# Mutations in a minibinder against a Treponema HI0074 protein

The target was an HI0074 family nucleotidyltransferase substrate binding protein from Treponema.

Target sequence: MDNTQNIRWKQRFQNFEKAFLLLKEIVESKDDLSEYEAIVQEGIVQRFEYTFELAWKTLKDKMEFDGISFERISPKYVFKDAYKSKYIDDIDVWIEMTNSRNLMSHTYDSLKLPEILKNIKEEFYPEMLKIYNYFESEI

Starting binder sequence: SREDVLATLQYIKTFLELMQQEAKILAADEAEGKDVEDYRKDIKEGEEMYARYKAFYEKLQAILAQ

Predicted starting complex, target first:
């Protein structure tokens, strides 16, 4: 059933929490992320990208701990089941995060950085905060 | 500014360490016979991300050395 000595989603949550708090720090320090210097803006995108990676994996691990089985393991499959099971309430934002992460990893230099930063500040970070609060409530 | 570059360097160093820890978790999952195709794609994407973050780390170090 569960591993009472070593709970996988709680292990991954520790890493997610470290990444999330670094993202939270930089995102909450300014109302407009485009006001940061360019090297810092690049770092914010990377903070979001890795935090998102840990978020969907922590969510997958929590759902497996709760008894949900996955036939496919990828962000979009996880989010569809998470929405169905009420782990998240805004699947469109999670799908948009997935699309933005995939775009960043393949066309990073060609993207409009201000638009990505705006989406991080206004849509993605708030959703990350919601899932962080959920995980923290379940620890 | 130099303070901003130093703060950025610190977080990227933390992230590189976290990626190594995550690689160990993924290796344990693969050893348990989990779906190999999905995990192989995940491993490849993780390796590509690590390489990009390491390059950024080296860029920051070069800036600080100036």
């Amino acid at each position: 059933m569960d591993n009472t000595q070593n709970i996988r989603w709680k292990q991954r949550f520790q890493n997610f929490e470290k990444a999330f708090l670094l993202l939270k720090e930089i995102v909450e320090s300014k109302d407009d992320l485009s006001e940061y210097e360019a090297i810092v803006q690049e770092g914010i995108v990377q903070r979001f990208e890795y935090t998102f990676e840990l978020a969907w994996k922590t969510l997958k691990d929590k759902m497996e701990f709760d008894g949900i089985s996955f036939e496919r393991i990828s962000p979009k499959y996880v989010f569809k089941d998470a929405y169905k099971s009420k782990y998240i309430d805004d699947i469109d934002v999670w799908i948009e995060m997935t699309n933005s992460r995939n775009l960043m990893s393949h066309t990073y230099d060609s993207l409009k950085l201000p638009e990505i930063l705006k989406n991080i500040k206004e849509e993605f970070y708030p959703e990350m905060l919601k899932i962080y609060n959920y995980f923290e409530s379940e620890i | 500014s130099r303070e901003d570059v130093l703060a950025t360097l610190q977080y990227i160093k933390t992230f590189l360490e976290l990626m190594q820890q995550e690689a160990k978790i993924l290796a344990a999952d693969e050893a348990e016979g989990k779906d190999v195709e999905d995990y192989r794609k995940d491993i490849k994407e993780g390796e590509e991300m690590y390489a990009r973050y390491k390059a950024f780390y080296e860029k920051l170090q070069a800036i600080l050395a100036q």

All structures and effects on binding were computational predictions, presumably reasonable but not measured.

## Round 1: D29Q

Our calculations indicated that D29Q was neutral toward complex formation. In binder helix 1, D29 had formed a salt bridge with target R8, whereas the uncharged glutamine rested against target I73. The binder shifted and its D4 paired with target R47, possibly offsetting the loss. The starting design remained the parent.

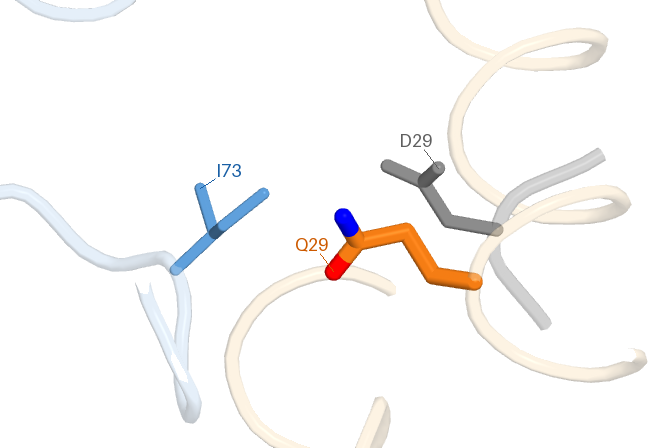
D29Q near target I73, with the old binder overlaid on the new pose, the old side chain gray, the new one orange and target residues blue. These views use one predicted model apiece and draw its polar contacts as dashes; some don't hold up in repeat predictions, and the text doesn't count them.

## Round 2: T8I+M19F+I63F

T8I+M19F+I63F appeared detrimental to predicted binding. In helix 1, I8 pressed against target V40 and G43, which threonine had hardly engaged, while F19 lost most of methionine's contact with target Y50. In helix 2, F63 still met target I39. No single mutation could be blamed, and none was kept.

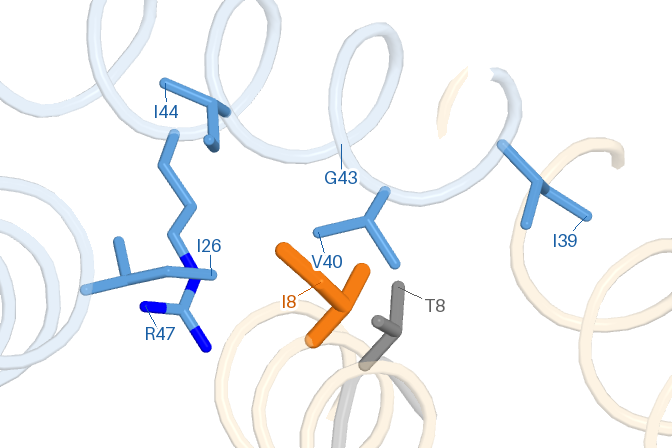
T8I among target I39, V40, G43 and R47.

## Round 3: T8F+I25Y+D38V

The computed effect of T8F+I25Y+D38V on binding, judged against the parent, was a reduction. F8 reached target I26, V40, G43 and R47, position 25 moved from target R8 to Q11, and V38 in helix 2 gave up aspartate's polar bonds to target R72 and I73. As in round 2, binder Y11 lost contact with target G43, suggesting crowding by a larger residue 8, although this was not isolated. The set was dropped.

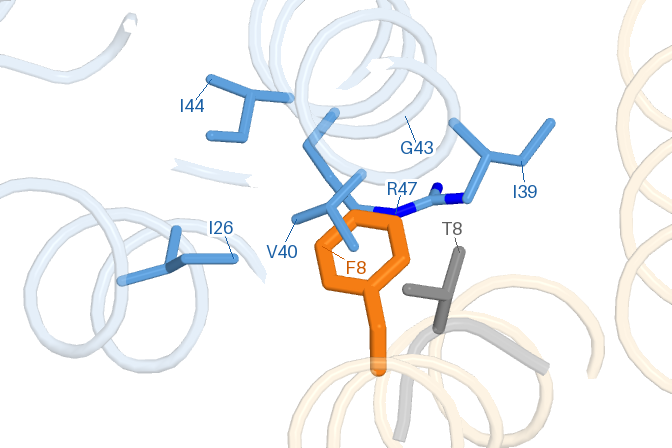
T8F among target I26, V40, G43 and R47.

## Round 4: D35H

Per the model, D35H probably boosted affinity by a large margin. In the loop between the binder's helices, aspartate had only grazed target E71. Histidine hydrogen-bonded to the backbone of target F70 and lay against I73. Binder D38 also settled against target R72 and I73, although binder D42 lost its salt bridge with target K57. Replacing a negative charge near a glutamate with a polar ring plausibly suited this target loop. The variant became the parent.

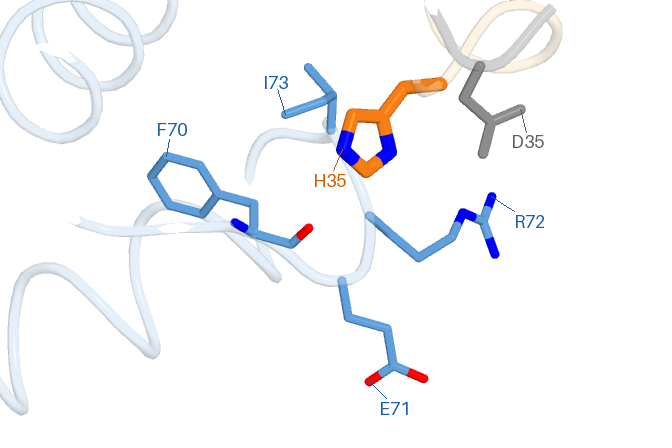
D35H beside target F70, E71, R72 and I73.

## Round 5: V5G

With V5G introduced, binding was predicted to stay about the same. Valine in helix 1 had only brushed target I39, and glycine made no lasting contact. Binder K59 and I63 also lost contact with I39, at no evident cost. The parent was retained.

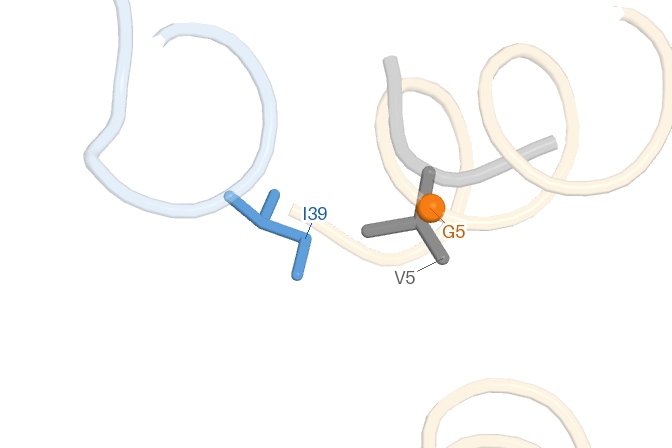
V5G near target I39.

## Round 6: F15M

F15M may have left the modelled binder as potent as the parent. Methionine in helix 1 kept the contacts with target A19 and Y50 but not L22 and R47, suggesting that the full reach of the ring was unnecessary. It was not adopted.

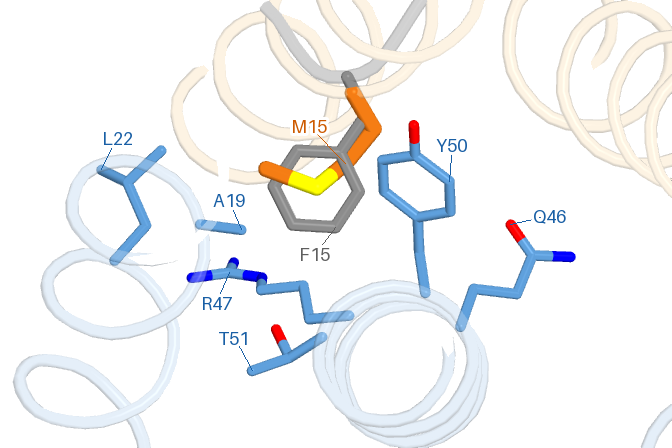
F15M among target A19, L22, R47 and Y50.

## Round 7: L18M

Our calculations indicated that L18M neither favored nor disfavored complex formation. This helix 1 position still lay against target N15, K18 and Y50, but lost A19 and a backbone hydrogen bond to Y50. One nonpolar side chain apparently substituted for the other, and the parent stood.

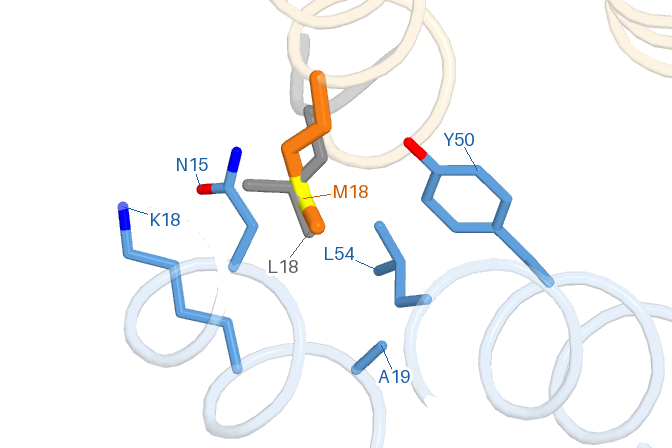
L18M among target N15, K18, A19 and Y50.

## Round 8: Q21S

Q21S appeared inconsequential for predicted binding. Serine in helix 1 hydrogen-bonded to target N15, which glutamine had scarcely reached. Such a bond may gain little when it replaces bonds to water. The mutation was not kept.

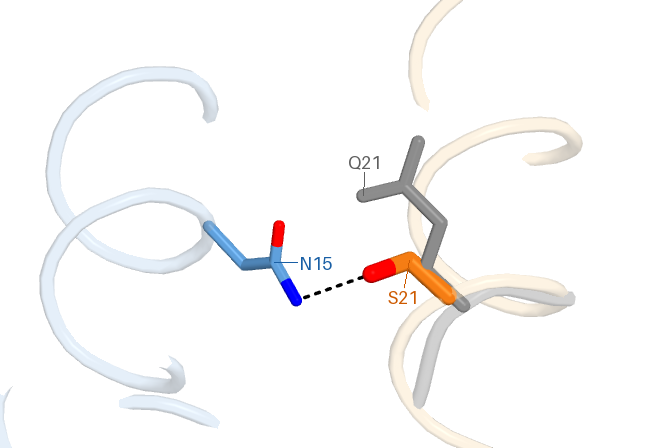
Q21S beside target N15.

## Round 9: I25V

The computed effect of I25V on binding was neutral. The shorter helix 1 side chain leaned on target R8 instead of R12, perhaps an even exchange of one arginine surface for another. The parent was unchanged.

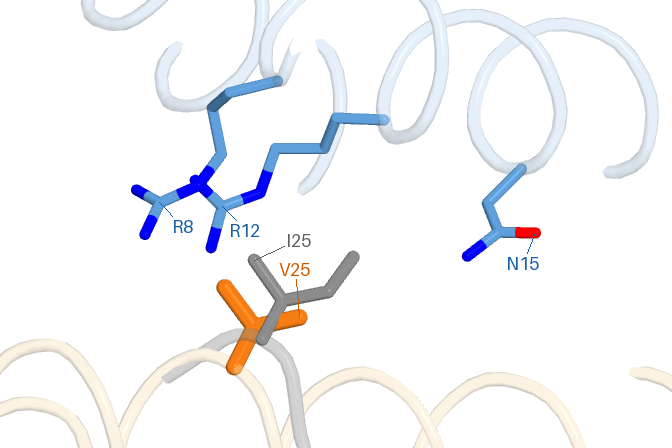
I25V near target R8, R12 and N15.

## Round 10: D29Q+D42Q+F56Y

Per the model, D29Q+D42Q+F56Y probably raised affinity. D29 had formed salt bridges with target R8, R12 and K60 but sat near the like-charged D61. Glutamine rested on R8 and hydrogen-bonded to both R12 and D61, as an amide able to donate and accept can do. In helix 2, Q42 kept its contact with target W56 and added K57.

Y56 preserved the ring's packing against target I39, E42, G43 and Q46, and added hydrogen bonds to the I39 and G43 backbone. Any of the mutations could have contributed, since D29Q had been neutral alone only in a different parent. All three were carried forward.

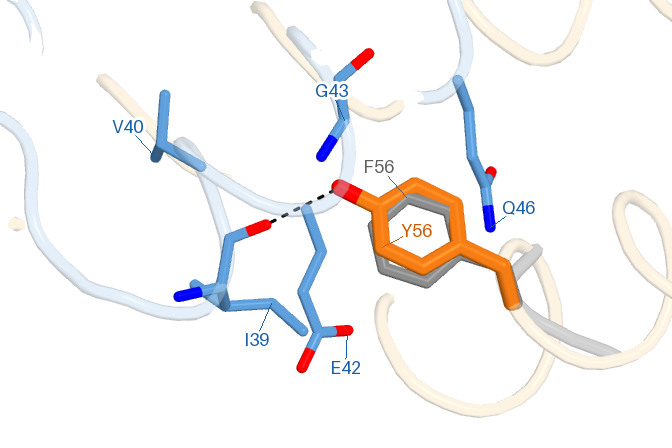
F56Y against target I39, E42, G43 and Q46.

## Round 11: T14V

With T14V introduced, binding was expected to remain much the same. Both residues touched target L22 from helix 1 and are similar in shape, so the hydroxyl seemed dispensable. The parent was retained.

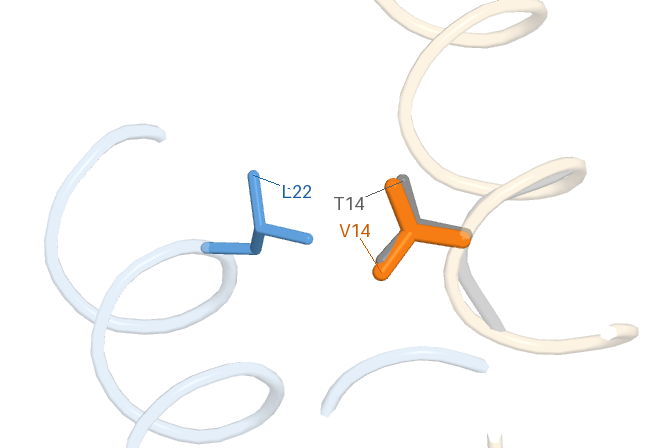
T14V beside target L22.

## Round 12: E32K+Y53V+Y56V

E32K+Y53V+Y56V may have rendered the modelled binder less potent than the parent. The charge reversal in helix 1 removed a salt bridge with target R8. In helix 2, V53 lost tyrosine's contacts with target Q46, E49 and Y50, and V56 retained only a glancing contact with Q46. Valine was probably too short to replace either ring, but the three effects were not separated. The set was rejected.

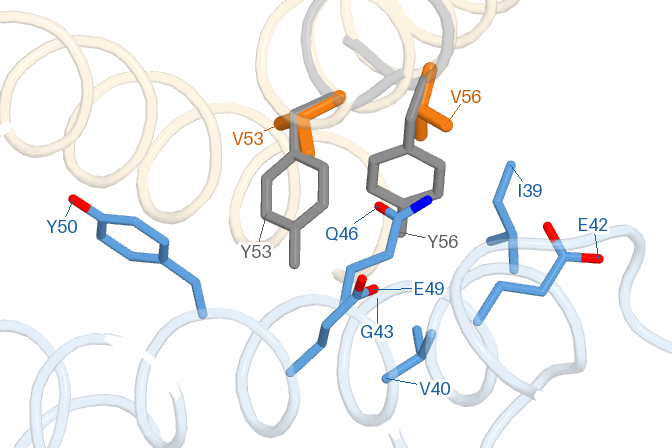
Y53V and Y56V facing target I39, G43, Q46, E49 and Y50.

## Round 13: D38M

Our calculations indicated that D38M was neutral toward complex formation. Methionine stayed against target I73 but lost the hydrogen bond to its backbone and the salt bridge with target R72. Those polar bonds therefore seemed nonessential. The parent stood.

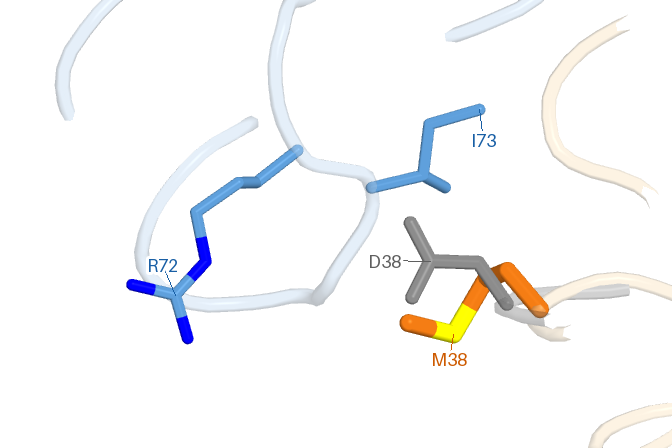
D38M beside target R72 and I73.

## Round 14: K59Q

K59Q appeared to make no difference to predicted binding. Late in helix 2, lysine had touched target I39 and paired with E42, while glutamine held neither. New contacts from binder D4 to target I39 and V40 may have compensated. The mutation was not adopted.

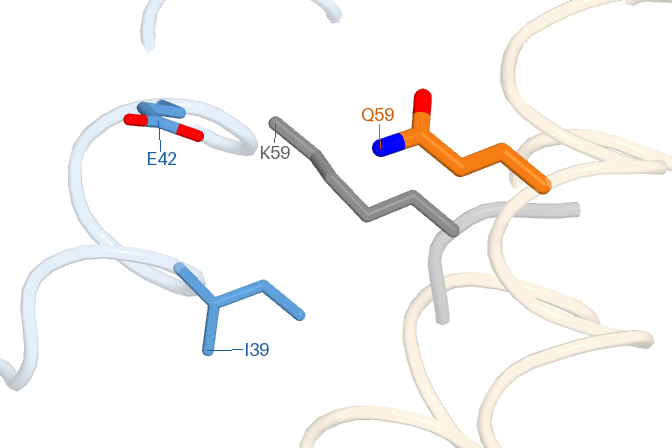
K59Q near target I39 and E42.

## Round 15: L26G+Q29I+E45D

Judged against the parent, the computed effect of L26G+Q29I+E45D was neutral. L26 in helix 1 and E45 in helix 2 had been marginal to the interface, and their replacements made no stable contact. I29 still met target R8 but could not keep glutamine's hydrogen bonds to R12 and D61. None was carried forward.

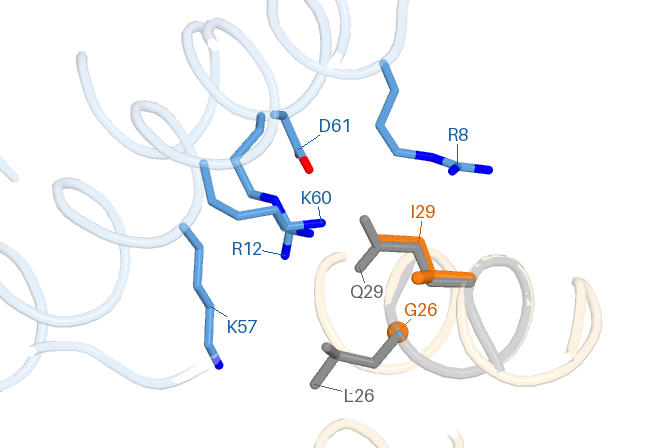
Q29I and L26G near target R8, R12, K57 and D61.

## Round 16: D38W

Per the model, D38W probably did not alter affinity. Tryptophan spread across target W56, K57, K60 and I73, and the hydrogen bond to the I73 backbone persisted, but the salt bridge with R72 was lost. Together with D38M, this suggested a tolerant position where extra bulk brought no net gain. The parent was retained.

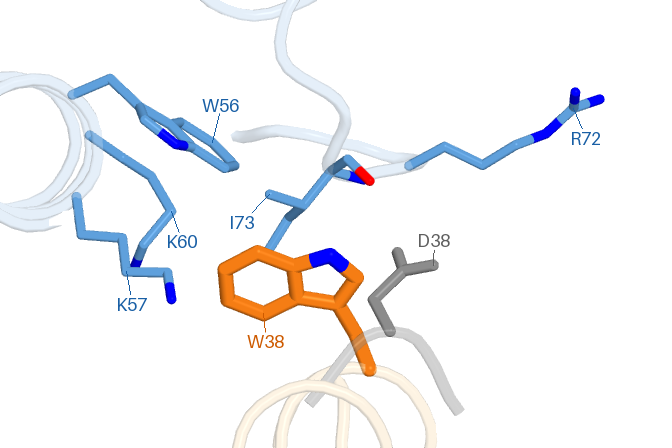
D38W among target W56, K57, K60, R72 and I73.

## Round 17: F15V

With F15V introduced, binding was predicted to stay about level. Valine reached only target Y50, losing A19, L22 and R47, while binder Y11 gained hydrogen bonds to the backbone of target Q46 and R47. As with F15M, a smaller nonpolar residue touching Y50 seemed sufficient. The parent was unchanged.

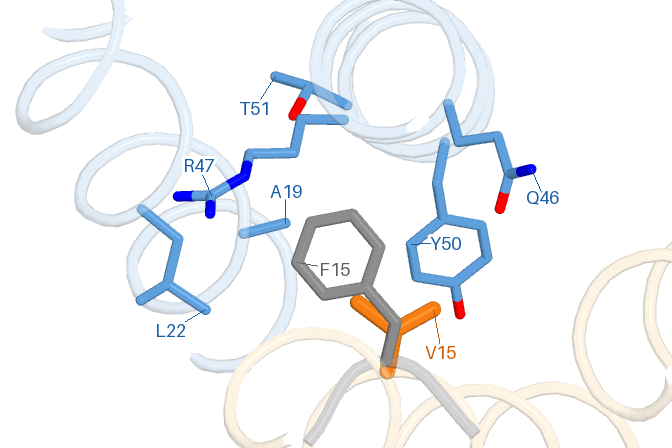
F15V among target A19, L22, R47 and Y50.

## Round 18: Y11A

Y11A may have rendered the modelled binder more potent than the parent. Alanine in helix 1 kept tyrosine's contact with target L22 but not R47, and binder L18 and M19 lost their backbone hydrogen bonds to target Y50. These losses did not explain the gain, and relief of crowding was only a conjecture. The variant became the parent.

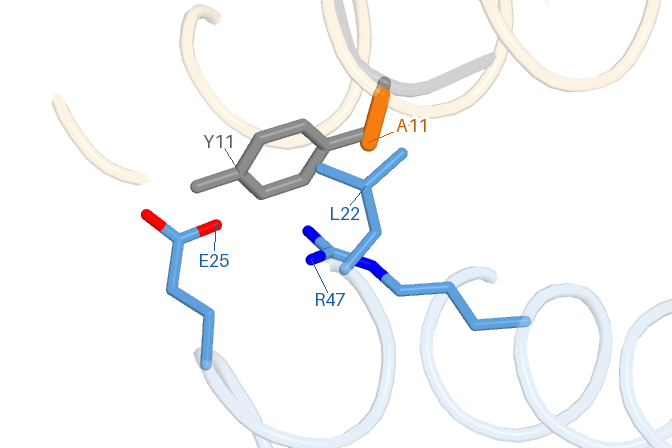
Y11A near target L22, E25 and R47.

## Round 19: T8D

Our calculations indicated that T8D left complex formation essentially unchanged. Threonine had only skimmed target V40, G43 and R47, whereas aspartate formed a salt bridge with R47. The cost of stripping water from the charges may have cancelled the benefit. The mutation was not kept.

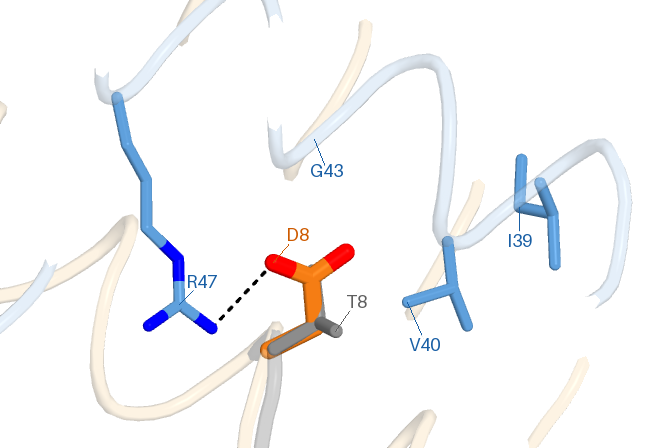
T8D among target I39, V40, G43 and R47.

## Final design and target preferences

The best design carried Y11A+D29Q+D35H+D42Q+F56Y. It was predicted to bind far better than the starting design, through a confidently modelled interface.

Final binder sequence: SREDVLATLQAIKTFLELMQQEAKILAAQEAEGKHVEDYRKQIKEGEEMYARYKAYYEKLQAILAQ

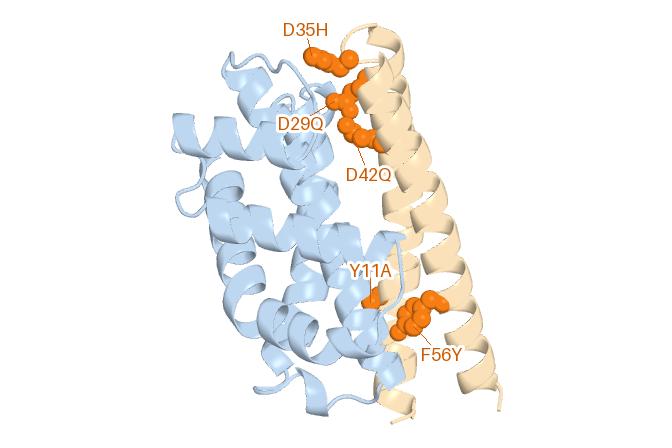
The final complex, with the target pale blue, the binder pale orange and side chains that differ from the start as orange spheres.

The predictions most clearly favored histidine over aspartate at binder position 35, facing the target loop from F70 to I73, and alanine over tyrosine at position 11, beside target L22. In helix 2, they favored tyrosines at 53 and 56, which combined packing with hydrogen bonds to the target backbone between I39 and Y50. Glutamines at 29 and 42 and an acidic residue at 32 suited the charged target surface around R8, R12, K57 and D61. Support for these last five positions came only from combined mutations.

Binder position 15 accepted smaller nonpolar residues against target Y50, and position 38 accepted acidic or large nonpolar ones against target I73. Binder E22 and R52 formed salt bridges but were never varied, and single mutations that added or removed a salt bridge at 8, 29, 38 or 59 changed predicted binding little. The changes to avoid, each seen only within a disfavored combination, were chiefly bulky nonpolar residues at 8, lysine at 32, and short side chains in place of the tyrosines at 53 and 56.